Biochemist: The target is a bacterial DUF2087 domain-containing protein, with this sequence: MDDALKPYLDAESRITRWPTRKMKQDRAPLLAYLAAKFALGTFYNEKQVNELLKQWHTFEDWALLRRELIEQGYLQRNANGQAYWRTPGEKAYQDKEF

The starting antibody Fv, numbered sequentially along each chain, is: VH: QVQLVQSGAEVKKPGSSVKVSCKASGYTSTNYVFHWVRQAPGQGLEWIGWIAPANDVTEYNEKFKGKATITADESTNTAYMELSSLRSEDTAVYYCARGRLFDALYYWGQGTLVTVSS VL: DIQMTQSPSTLSASVGDRVTITCRSSQSIKDSNGANFLEWYQQKPGKAPKLLIYKASTLQSGVPARFSGSGSGTEFTLTISSLQPDDFATYYCFQSYTSTYTFGQGTKVEVK

Predicted structure:
């Protein structure tokens, strides 16, 4: 278990909060943890993505988590957003300018 | 056992188009994709693109965007690739192949020779 | 896109030789779990490619044990421990790490 994630996890291994700007270094490990819940090689629609994210966090902001997973490259989607899929690889969190 | 059967060889004139088919028999899964691969005479393999038929999701090698259009019919488990504005450089064997995203190409069709000559 | 570079381009060998082919990727194709998204294919003239090895080192069913794969990250090796007549062919590495897949340029193994 990654020690950086321990303060963010409850007894059911769900993410309990999004790291603040002061703790932004924890965002990449947290997104990697959530991405690992998606099966590699599987296609998901947006409802399925949201339902999976609801299983693994407690603060009811799956839209934030889905956006971050896409923007940071842990998930990809097609142009119309009807299909999502996990990508392999290590990611570094990148602050957005906008 | 999974088999991929492609349409027959084509002889085309420059400027025309061609549509090659690849029909899969055997196991089908919503997570399986069809790949298209080109091999020009005496040359190596080039990946063209893939399609996920259940989702109608595609991805292309940048080199083939605007040249190749990949489609599929999930009900017949068949993928298609259309090549437009054919040139002599498009002469090649075109293979279809099958696997999941981020996985090996386990199954291959027999190849379709497309010859472009004036 | 990830570029895949094989060496050598052509290799002359005799039956019984140990054959080594290398493949280098322009960036790591190893995921956070340590899996390497690298495949090897064999192709004979007029035939479709055949999968030999997936995930860098796992032999596909029905592939002779004289074939082995090794390497990690950006550098990979296909080895044929004792070349047989059936092994004269062209070999391709392939990255399955990104959704825009890439083949190496191929290595032709031919009779010395």
């Amino acid at each position: 278990m990654d020690d950086a994630l321990k303060p963010y996890l409850d007894a059911e291994s769900r993410i309990t909060r999004w790291p603040t700007r002061k703790m932004k270094q924890d965002r990449a490990p947290l997104l990697a943890y959530l991405a690992a819940k998606f099966a590699l090689g599987t296609f998901y629609n947006e409802k399925q993505v949201n339902e999976l994210l609801k299983q693994w966090h407690t603060f009811e902001d799956w839209a934030l988590l889905r956006r971050e997973l896409i923007e940071q490259g842990y998930l990809q989607r097609n142009a119309n957003g009807q299909a999502y899929w996990r990508t392999p690889g290590e990611k570094a969190y990148q602050d957005k300018e906008f | 056992q999974v088999q991929l059967v492609q349409s027959g060889a084509e002889v085309k004139k420059p400027g025309s188009s061609v549509k090659v088919s690849c029909k899969a028999s055997g196991y089908t899964s919503t997570n399986y994709v069809f790949h298209w691969v080109r091999q020009a005479p005496g040359q190596g393999l080039e990946w063209i693109g893939w399609i996920a038929p259940a989702n109608d999701v595609t991805e292309y090698n940048e080199k083939f965007k605007g040249k190749a259009t990949i489609t599929a019919d999930e009900s017949t488990n068949t993928a298609y690739m259309e090549l437009s504005s054919l040139r002599s450089e498009d002469t090649a064997v075109y293979y279809c192949a099958r696997g999941r995203l981020f996985d090996a190409l386990y199954y291959w069709g027999q190849g379709t020779l497309v010859t472009v000559s004036s | 896109d990830i570029q895949m570079t094989q060496s050598p381009s052509t290799l002359s060998a005799s039956v019984g030789d140990r054959v080594t082919i290398t493949c280098r990727s322009s960036q790591s194709i190893k995921d956070s779990n340590g899996a390497n998204f690298l495949e090897w294919y064999q192709q004979k003239p007029g035939k479709a490619p055949k999968l030999l090895i997936y995930k860098a080192s796992t032999l596909q069913s029905g592939v002779p044990a004289r074939f082995s794969g090794s390497g990690s990250g950006t550098e990979f090796t296909l080895t044929i421990s004792s070349l047989q007549p059936d092994d004269f062919a062209t070999y391709y590495c392939f990255q399955s790490y990104t959704s825009t897949y890439t083949f190496g340029q191929g290595t032709k193994v031919e009779v010395k």

Structural biologist: All the structures and binding outcomes here are computed predictions, not measurements.

Biochemist: The first round is heavy-chain N55F + D56N. How does it fare?

Structural biologist: The pair is predicted to be beneficial and becomes the working design. In CDR-H2, F55 lies against target F43 and A83, as the asparagine did, while position 56 makes no steady contact either way. An aromatic ring plausibly suits that nonpolar patch better than an amide, though removing the neighbouring charge could also contribute.

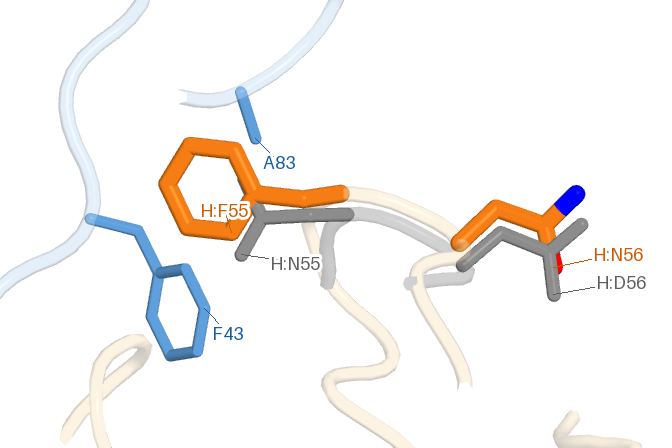
Heavy-chain N55F + D56N near target F43 and A83, with old side chains gray, new ones orange and target residues blue. The close-ups each come from a single predicted structure, whose polar contacts are dashed; the description keeps to bonds found in a majority of the models.

Biochemist: What about heavy-chain V57A + light-chain A35I?

Structural biologist: That is predicted to be neutral, so it is not kept. Alanine retains valine's contact with target N78 but loses W85, and light-chain 35 stays off the target. Meanwhile heavy-chain W50 reaches target W85 and light-chain S99 hydrogen bonds to target Q76, perhaps compensating.

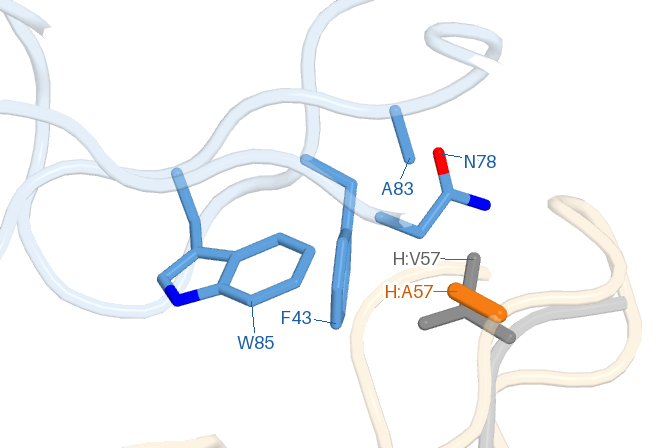
Heavy-chain V57A with target F43, N78, A83 and W85.

Biochemist: And heavy-chain W50Y + light-chain Y97N?

Structural biologist: This is predicted to be strongly deleterious. Heavy-chain W50 rested against target F43, and Y97 in CDR-L3 against target P88 and G89. With both shrunk, the complex cannot be modelled reliably, so there are no new contacts to interpret.

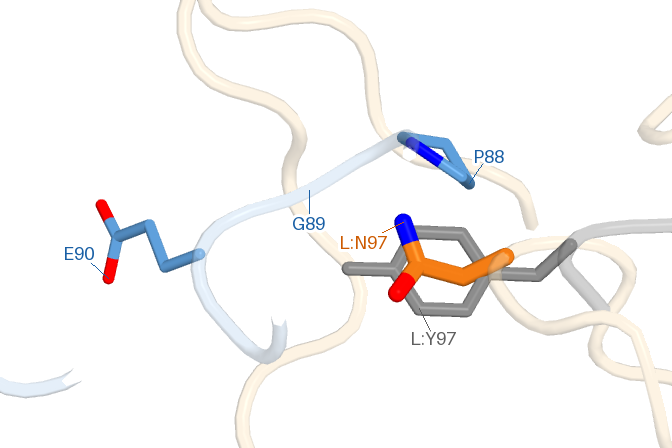
Light-chain Y97N with target P88, G89 and E90.

Biochemist: Next is heavy-chain F55L + V57F.

Structural biologist: Moving the ring along CDR-H2 is predicted to be deleterious. L55 still touches target F43 and A83, and F57 still touches N78 and W85. With the partners unchanged, the contacts don't explain the decline.

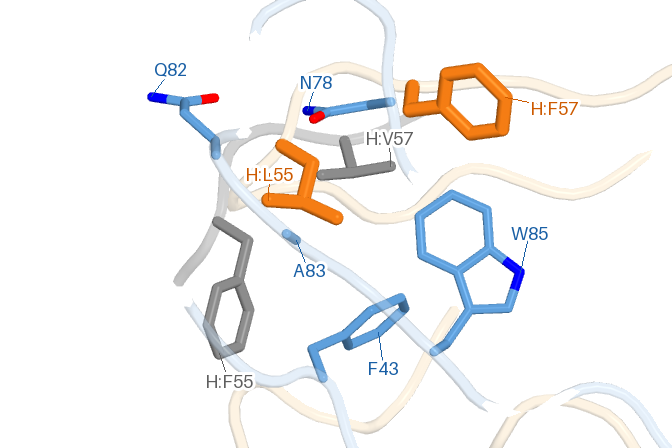
Heavy-chain F55L + V57F with target F43, N78, Q82, A83 and W85.

Biochemist: How does light-chain S32G + Y97F compare?

Structural biologist: It is predicted to be neutral, and the working design stands. Serine in CDR-L1 sat against target E90, whereas glycine only grazes E90, K91 and A92. F97 keeps the tyrosine's contacts with target P88 and G89, suggesting that the ring matters more than the hydroxyl.

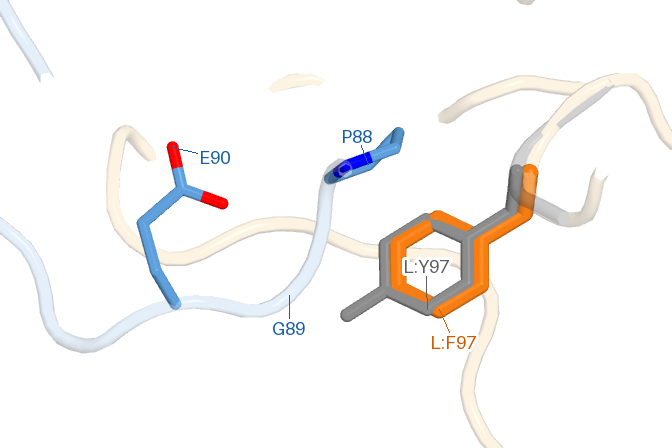
Light-chain Y97F with target P88, G89 and E90.

Biochemist: What happens with heavy-chain L101M + F102Y, in CDR-H3?

Structural biologist: Together they are predicted to be deleterious. M101 meets target F43 and W85 as leucine did. Y102 keeps target L40, W85, T87 and P88, and adds a hydrogen bond to W85. Burying a hydroxyl or ordering a flexible methionine may cost more than that bond returns.

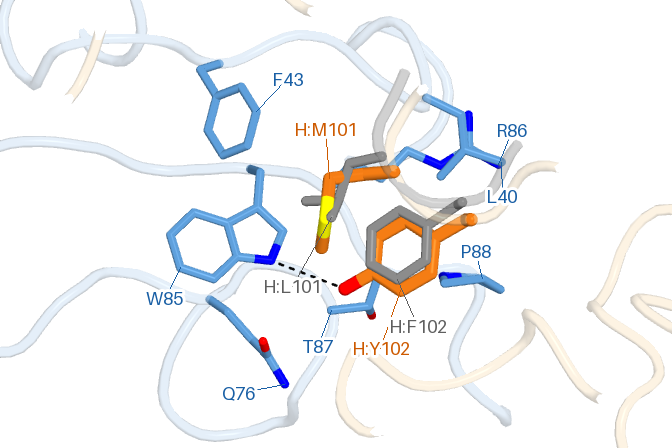
Heavy-chain L101M + F102Y with target L40, F43, Q76, W85, R86, T87 and P88.

Biochemist: Then comes heavy-chain T30I + A52N.

Structural biologist: This pair is predicted to be beneficial and is carried forward. Position 30 in CDR-H1 has no steady contact before or after, and N52 lies against target F43 as alanine did. Heavy-chain W50 gains target W85, and light-chain S99 bonds to target Q76. The loops may settle better, but both contacts also appeared in a neutral round, so they are an incomplete explanation.

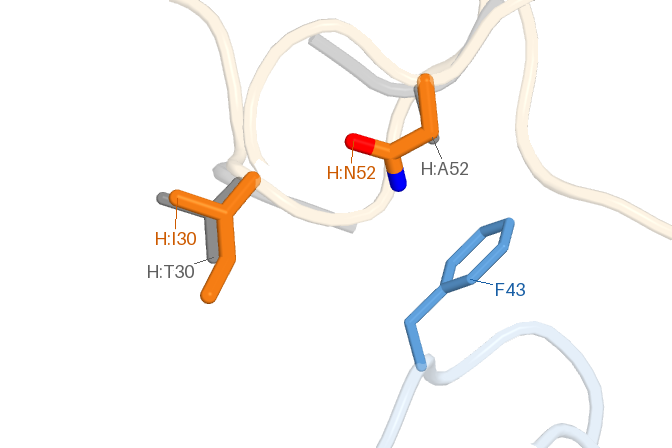
Heavy-chain T30I + A52N with target F43.

Biochemist: What of heavy-chain F55M + light-chain D31N?

Structural biologist: The predicted effect is strongly deleterious. In the working design, heavy-chain F55 touches target F43, Y44 and A83; methionine trades Y44 for N45. Light-chain 31 keeps target P88, but its neighbour S32 loses target E90. A flexible side chain may be a poor replacement for a flat ring, though the light-chain substitution could share responsibility.

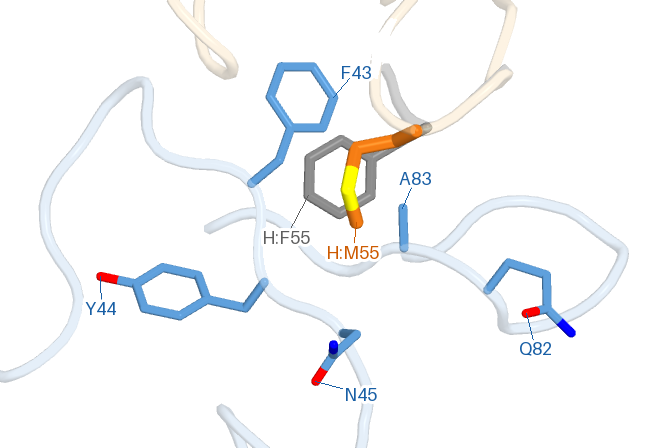
Heavy-chain F55M with target F43, Y44, N45, Q82 and A83.

Biochemist: And heavy-chain W50L + R100V?

Structural biologist: That is predicted to be deleterious. Leucine gives up the tryptophan's contacts with target F43 and W85. R100 in CDR-H3 hydrogen bonded to target T42 and the G41 backbone, while valine merely touches G41. Heavy-chain F102 also loses target L40, and light-chain S99 its bond to target Q76. Lost aromatic surface and lost hydrogen bonds could both matter.

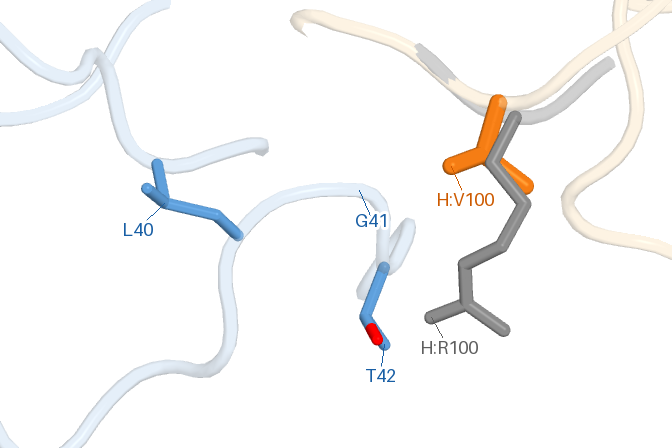
Heavy-chain R100V with target L40, G41 and T42.

Biochemist: How about heavy-chain S29D + Y32D?

Structural biologist: These two are predicted to be beneficial, and they join the working design. Neither CDR-H1 position touches the target steadily, before or after, and heavy-chain R100 actually loses its bond to the target G41 backbone. The contacts don't account for the gain; loop shape or longer-range electrostatics might.

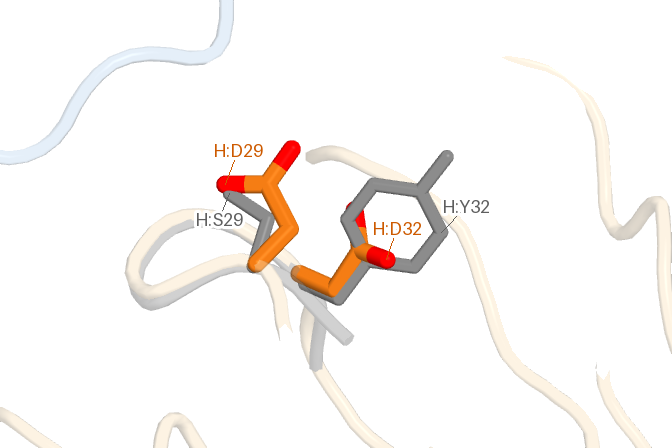
Heavy-chain S29D + Y32D, with no target residue close enough to be drawn.

Biochemist: Now heavy-chain F55P + F102L.

Structural biologist: It is predicted to be strongly deleterious, leaving no trustworthy model of the complex. Two rings go at once: F55 from target F43, Y44 and A83, and F102 from target L40, W85, T87 and P88. Proline could also distort CDR-H2.

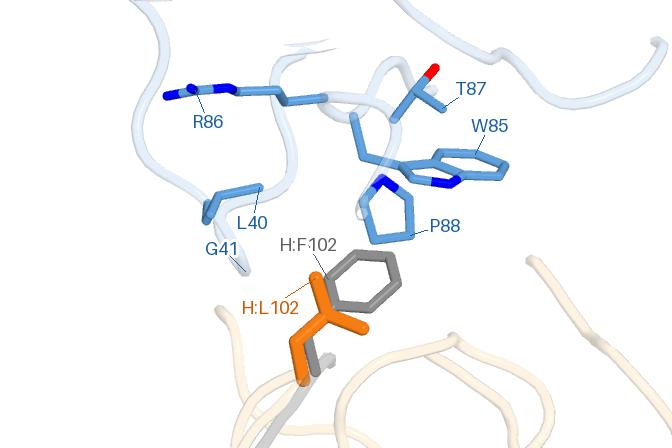
Heavy-chain F102L with target L40, G41, W85, R86, T87 and P88.

Biochemist: What does heavy-chain F55I + light-chain F37V do?

Structural biologist: The combination is predicted to be strongly deleterious. Heavy-chain I55 keeps only target F43, and light-chain V37 loses the ring's contacts with target L40 and P88. Heavy-chain W50 slips off target W85, and F102 off target L40 and T87. New hydrogen bonds, from heavy-chain R100 to target G41 and light-chain S32 to target R86 and P88, apparently cannot replace that packing.

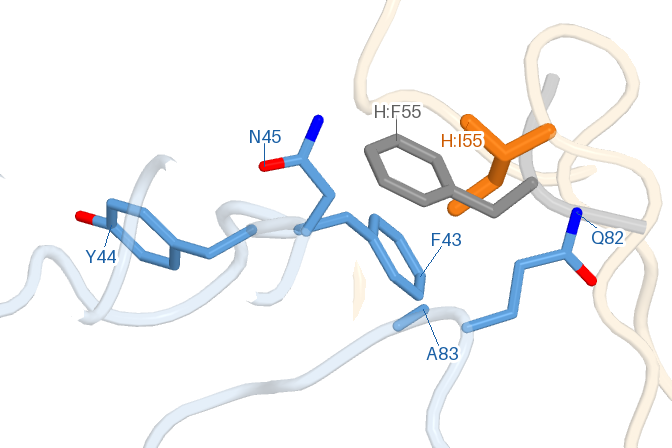
Heavy-chain F55I with target F43, Y44, N45, Q82 and A83.

Biochemist: And light-chain F37K + Y97D?

Structural biologist: Those are predicted to be deleterious. K37 leaves target L40 and P88, and D97 only brushes P88 and G89. Heavy-chain F102 again loses target L40 and T87, hinting that the light-chain rings help seat it. Hydrogen bonds form from heavy-chain R100 to target G41 and light-chain S32 to target R86, but charges seem ill suited to the surface around the proline.

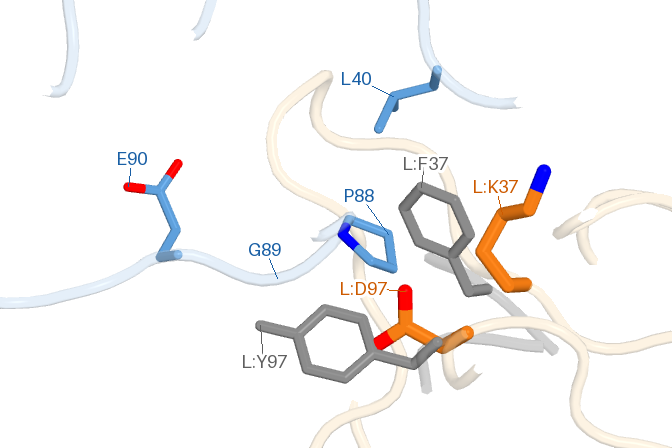
Light-chain F37K + Y97D with target L40, P88, G89 and E90.

Biochemist: Where does heavy-chain V57I + light-chain Y97D land?

Structural biologist: It is predicted to be strongly deleterious. Heavy-chain I57 adds target F43 and A83 to N78 and W85, but F55 loses target Y44 and F102 loses target L40. Light-chain D97 trades ring packing for a hydrogen bond to the target G89 backbone. Crowding in CDR-H2, the missing ring, or both could be responsible.

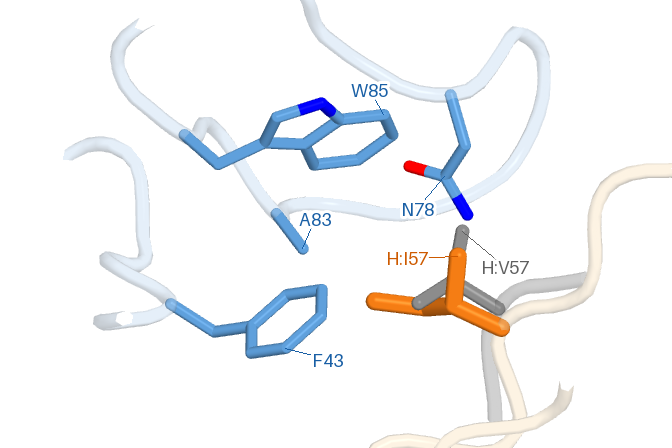
Heavy-chain V57I with target F43, N78, A83 and W85.

Biochemist: What about heavy-chain V57F + light-chain Y97A?

Structural biologist: This too is predicted to be strongly deleterious. Heavy-chain F57 keeps target N78 and gains F43, Q82 and A83, but leaves W85, while neighbouring F55 loses target Y44 and A83. The two rings appear to compete for space. Light-chain A97 scarcely reaches target P88.

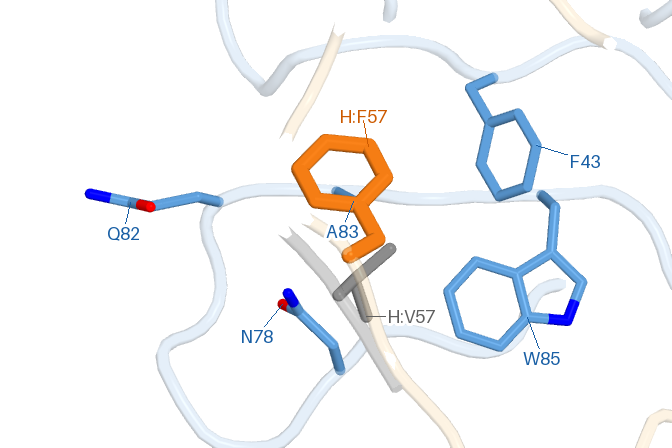
Heavy-chain V57F with target F43, N78, Q82, A83 and W85.

Biochemist: Next, light-chain D31S + S32R.

Structural biologist: The change is predicted to be neutral and is not adopted. S31 sits against target P88, which aspartate only skimmed in the working design. R32 keeps target E90, now with a salt bridge, and adds target A32. A salt bridge at the rim may gain little, since water competes for both charges.

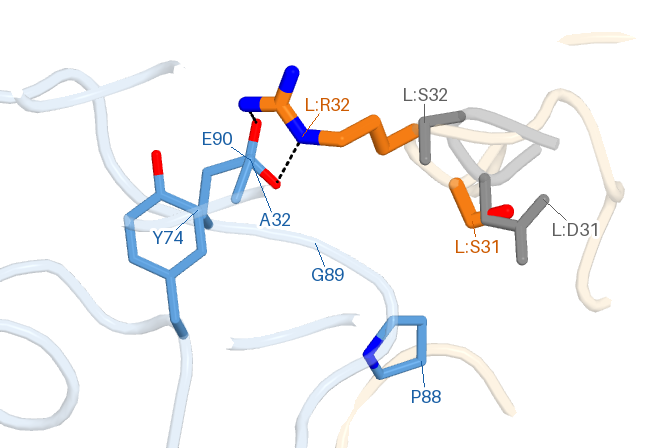
Light-chain D31S + S32R with target A32, Y74, P88, G89 and E90.

Biochemist: How does heavy-chain L101Q + F102M fare?

Structural biologist: The prediction is that it is deleterious. Q101 keeps target F43 but swaps W85 for G41, and M102 retains only target L40 and P88. Heavy-chain W50 also leaves target W85, heavy-chain F55 loses target Y44, and light-chain F37 loses target P88. Uncovering W85 probably outweighs a new backbone hydrogen bond between light-chain Y97 and target G89.

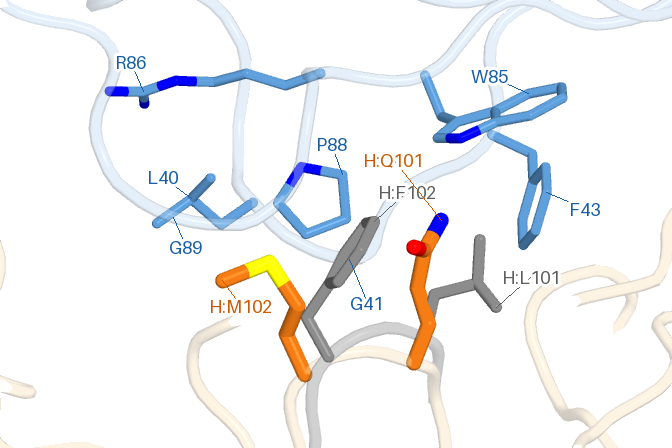
Heavy-chain L101Q + F102M with target L40, G41, F43, W85, R86, P88 and G89.

Biochemist: And heavy-chain N31P + F102L?

Structural biologist: That pair is predicted to be strongly deleterious. N31 touched target T42 and hydrogen bonded to the F43 backbone; proline, lacking a donor, does neither. L102 makes only glancing contact with target L40, G41, R86 and P88. Heavy-chain L101 gains target G41, but light-chain F37 loses target L40. Either substitution could loosen the fit.

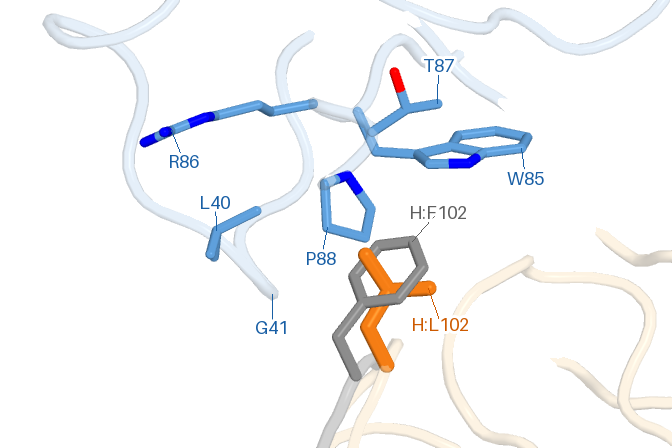
Heavy-chain F102L with target L40, G41, W85, R86, T87 and P88.

Biochemist: Which design comes out best overall?

Structural biologist: The working design carrying heavy-chain S29D + T30I + Y32D + A52N + N55F + D56N. It is predicted to be far better than the start, with a confidently modelled interface. Its sequence is: VH: QVQLVQSGAEVKKPGSSVKVSCKASGYTDINDVFHWVRQAPGQGLEWIGWINPAFNVTEYNEKFKGKATITADESTNTAYMELSSLRSEDTAVYYCARGRLFDALYYWGQGTLVTVSS VL: DIQMTQSPSTLSASVGDRVTITCRSSQSIKDSNGANFLEWYQQKPGKAPKLLIYKASTLQSGVPARFSGSGSGTEFTLTISSLQPDDFATYYCFQSYTSTYTFGQGTKVEVK

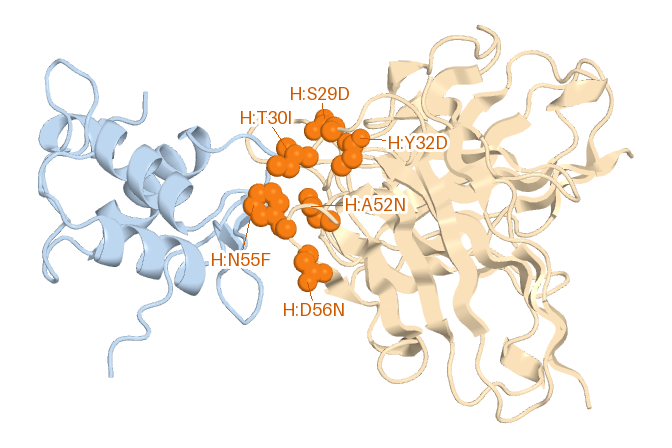
The whole final complex, with the target pale blue, the binder pale orange and side chains that differ from the start as orange spheres.

Biochemist: So what does this target want from a binder?

Structural biologist: The predictions favor nonpolar cover over target F43, W85, L40 and P88. On the heavy chain, V33, W50, N52, F55 and L101 surround target F43, while W50, V57, L101 and F102 meet target W85. That argues for tryptophan at 50, phenylalanine at 55 and 102, leucine at 101 and something small at 57. On the light chain, they favor F37 and either tyrosine or phenylalanine at 97, both against target P88.

Hydrogen bonds from heavy-chain N31 to the target F43 backbone and light-chain S99 to target Q76 complete the modelled interface. Light-chain 32 appears tolerant, and the favored aspartates at heavy-chain 29 and 32 show that positions without direct contacts can matter.

The predictions disfavor replacing the interface rings with aliphatic or polar side chains, enlarging heavy-chain 57, and giving up packing for an extra hydrogen bond. Because substitutions came in pairs, each preference for a single position remains an inference.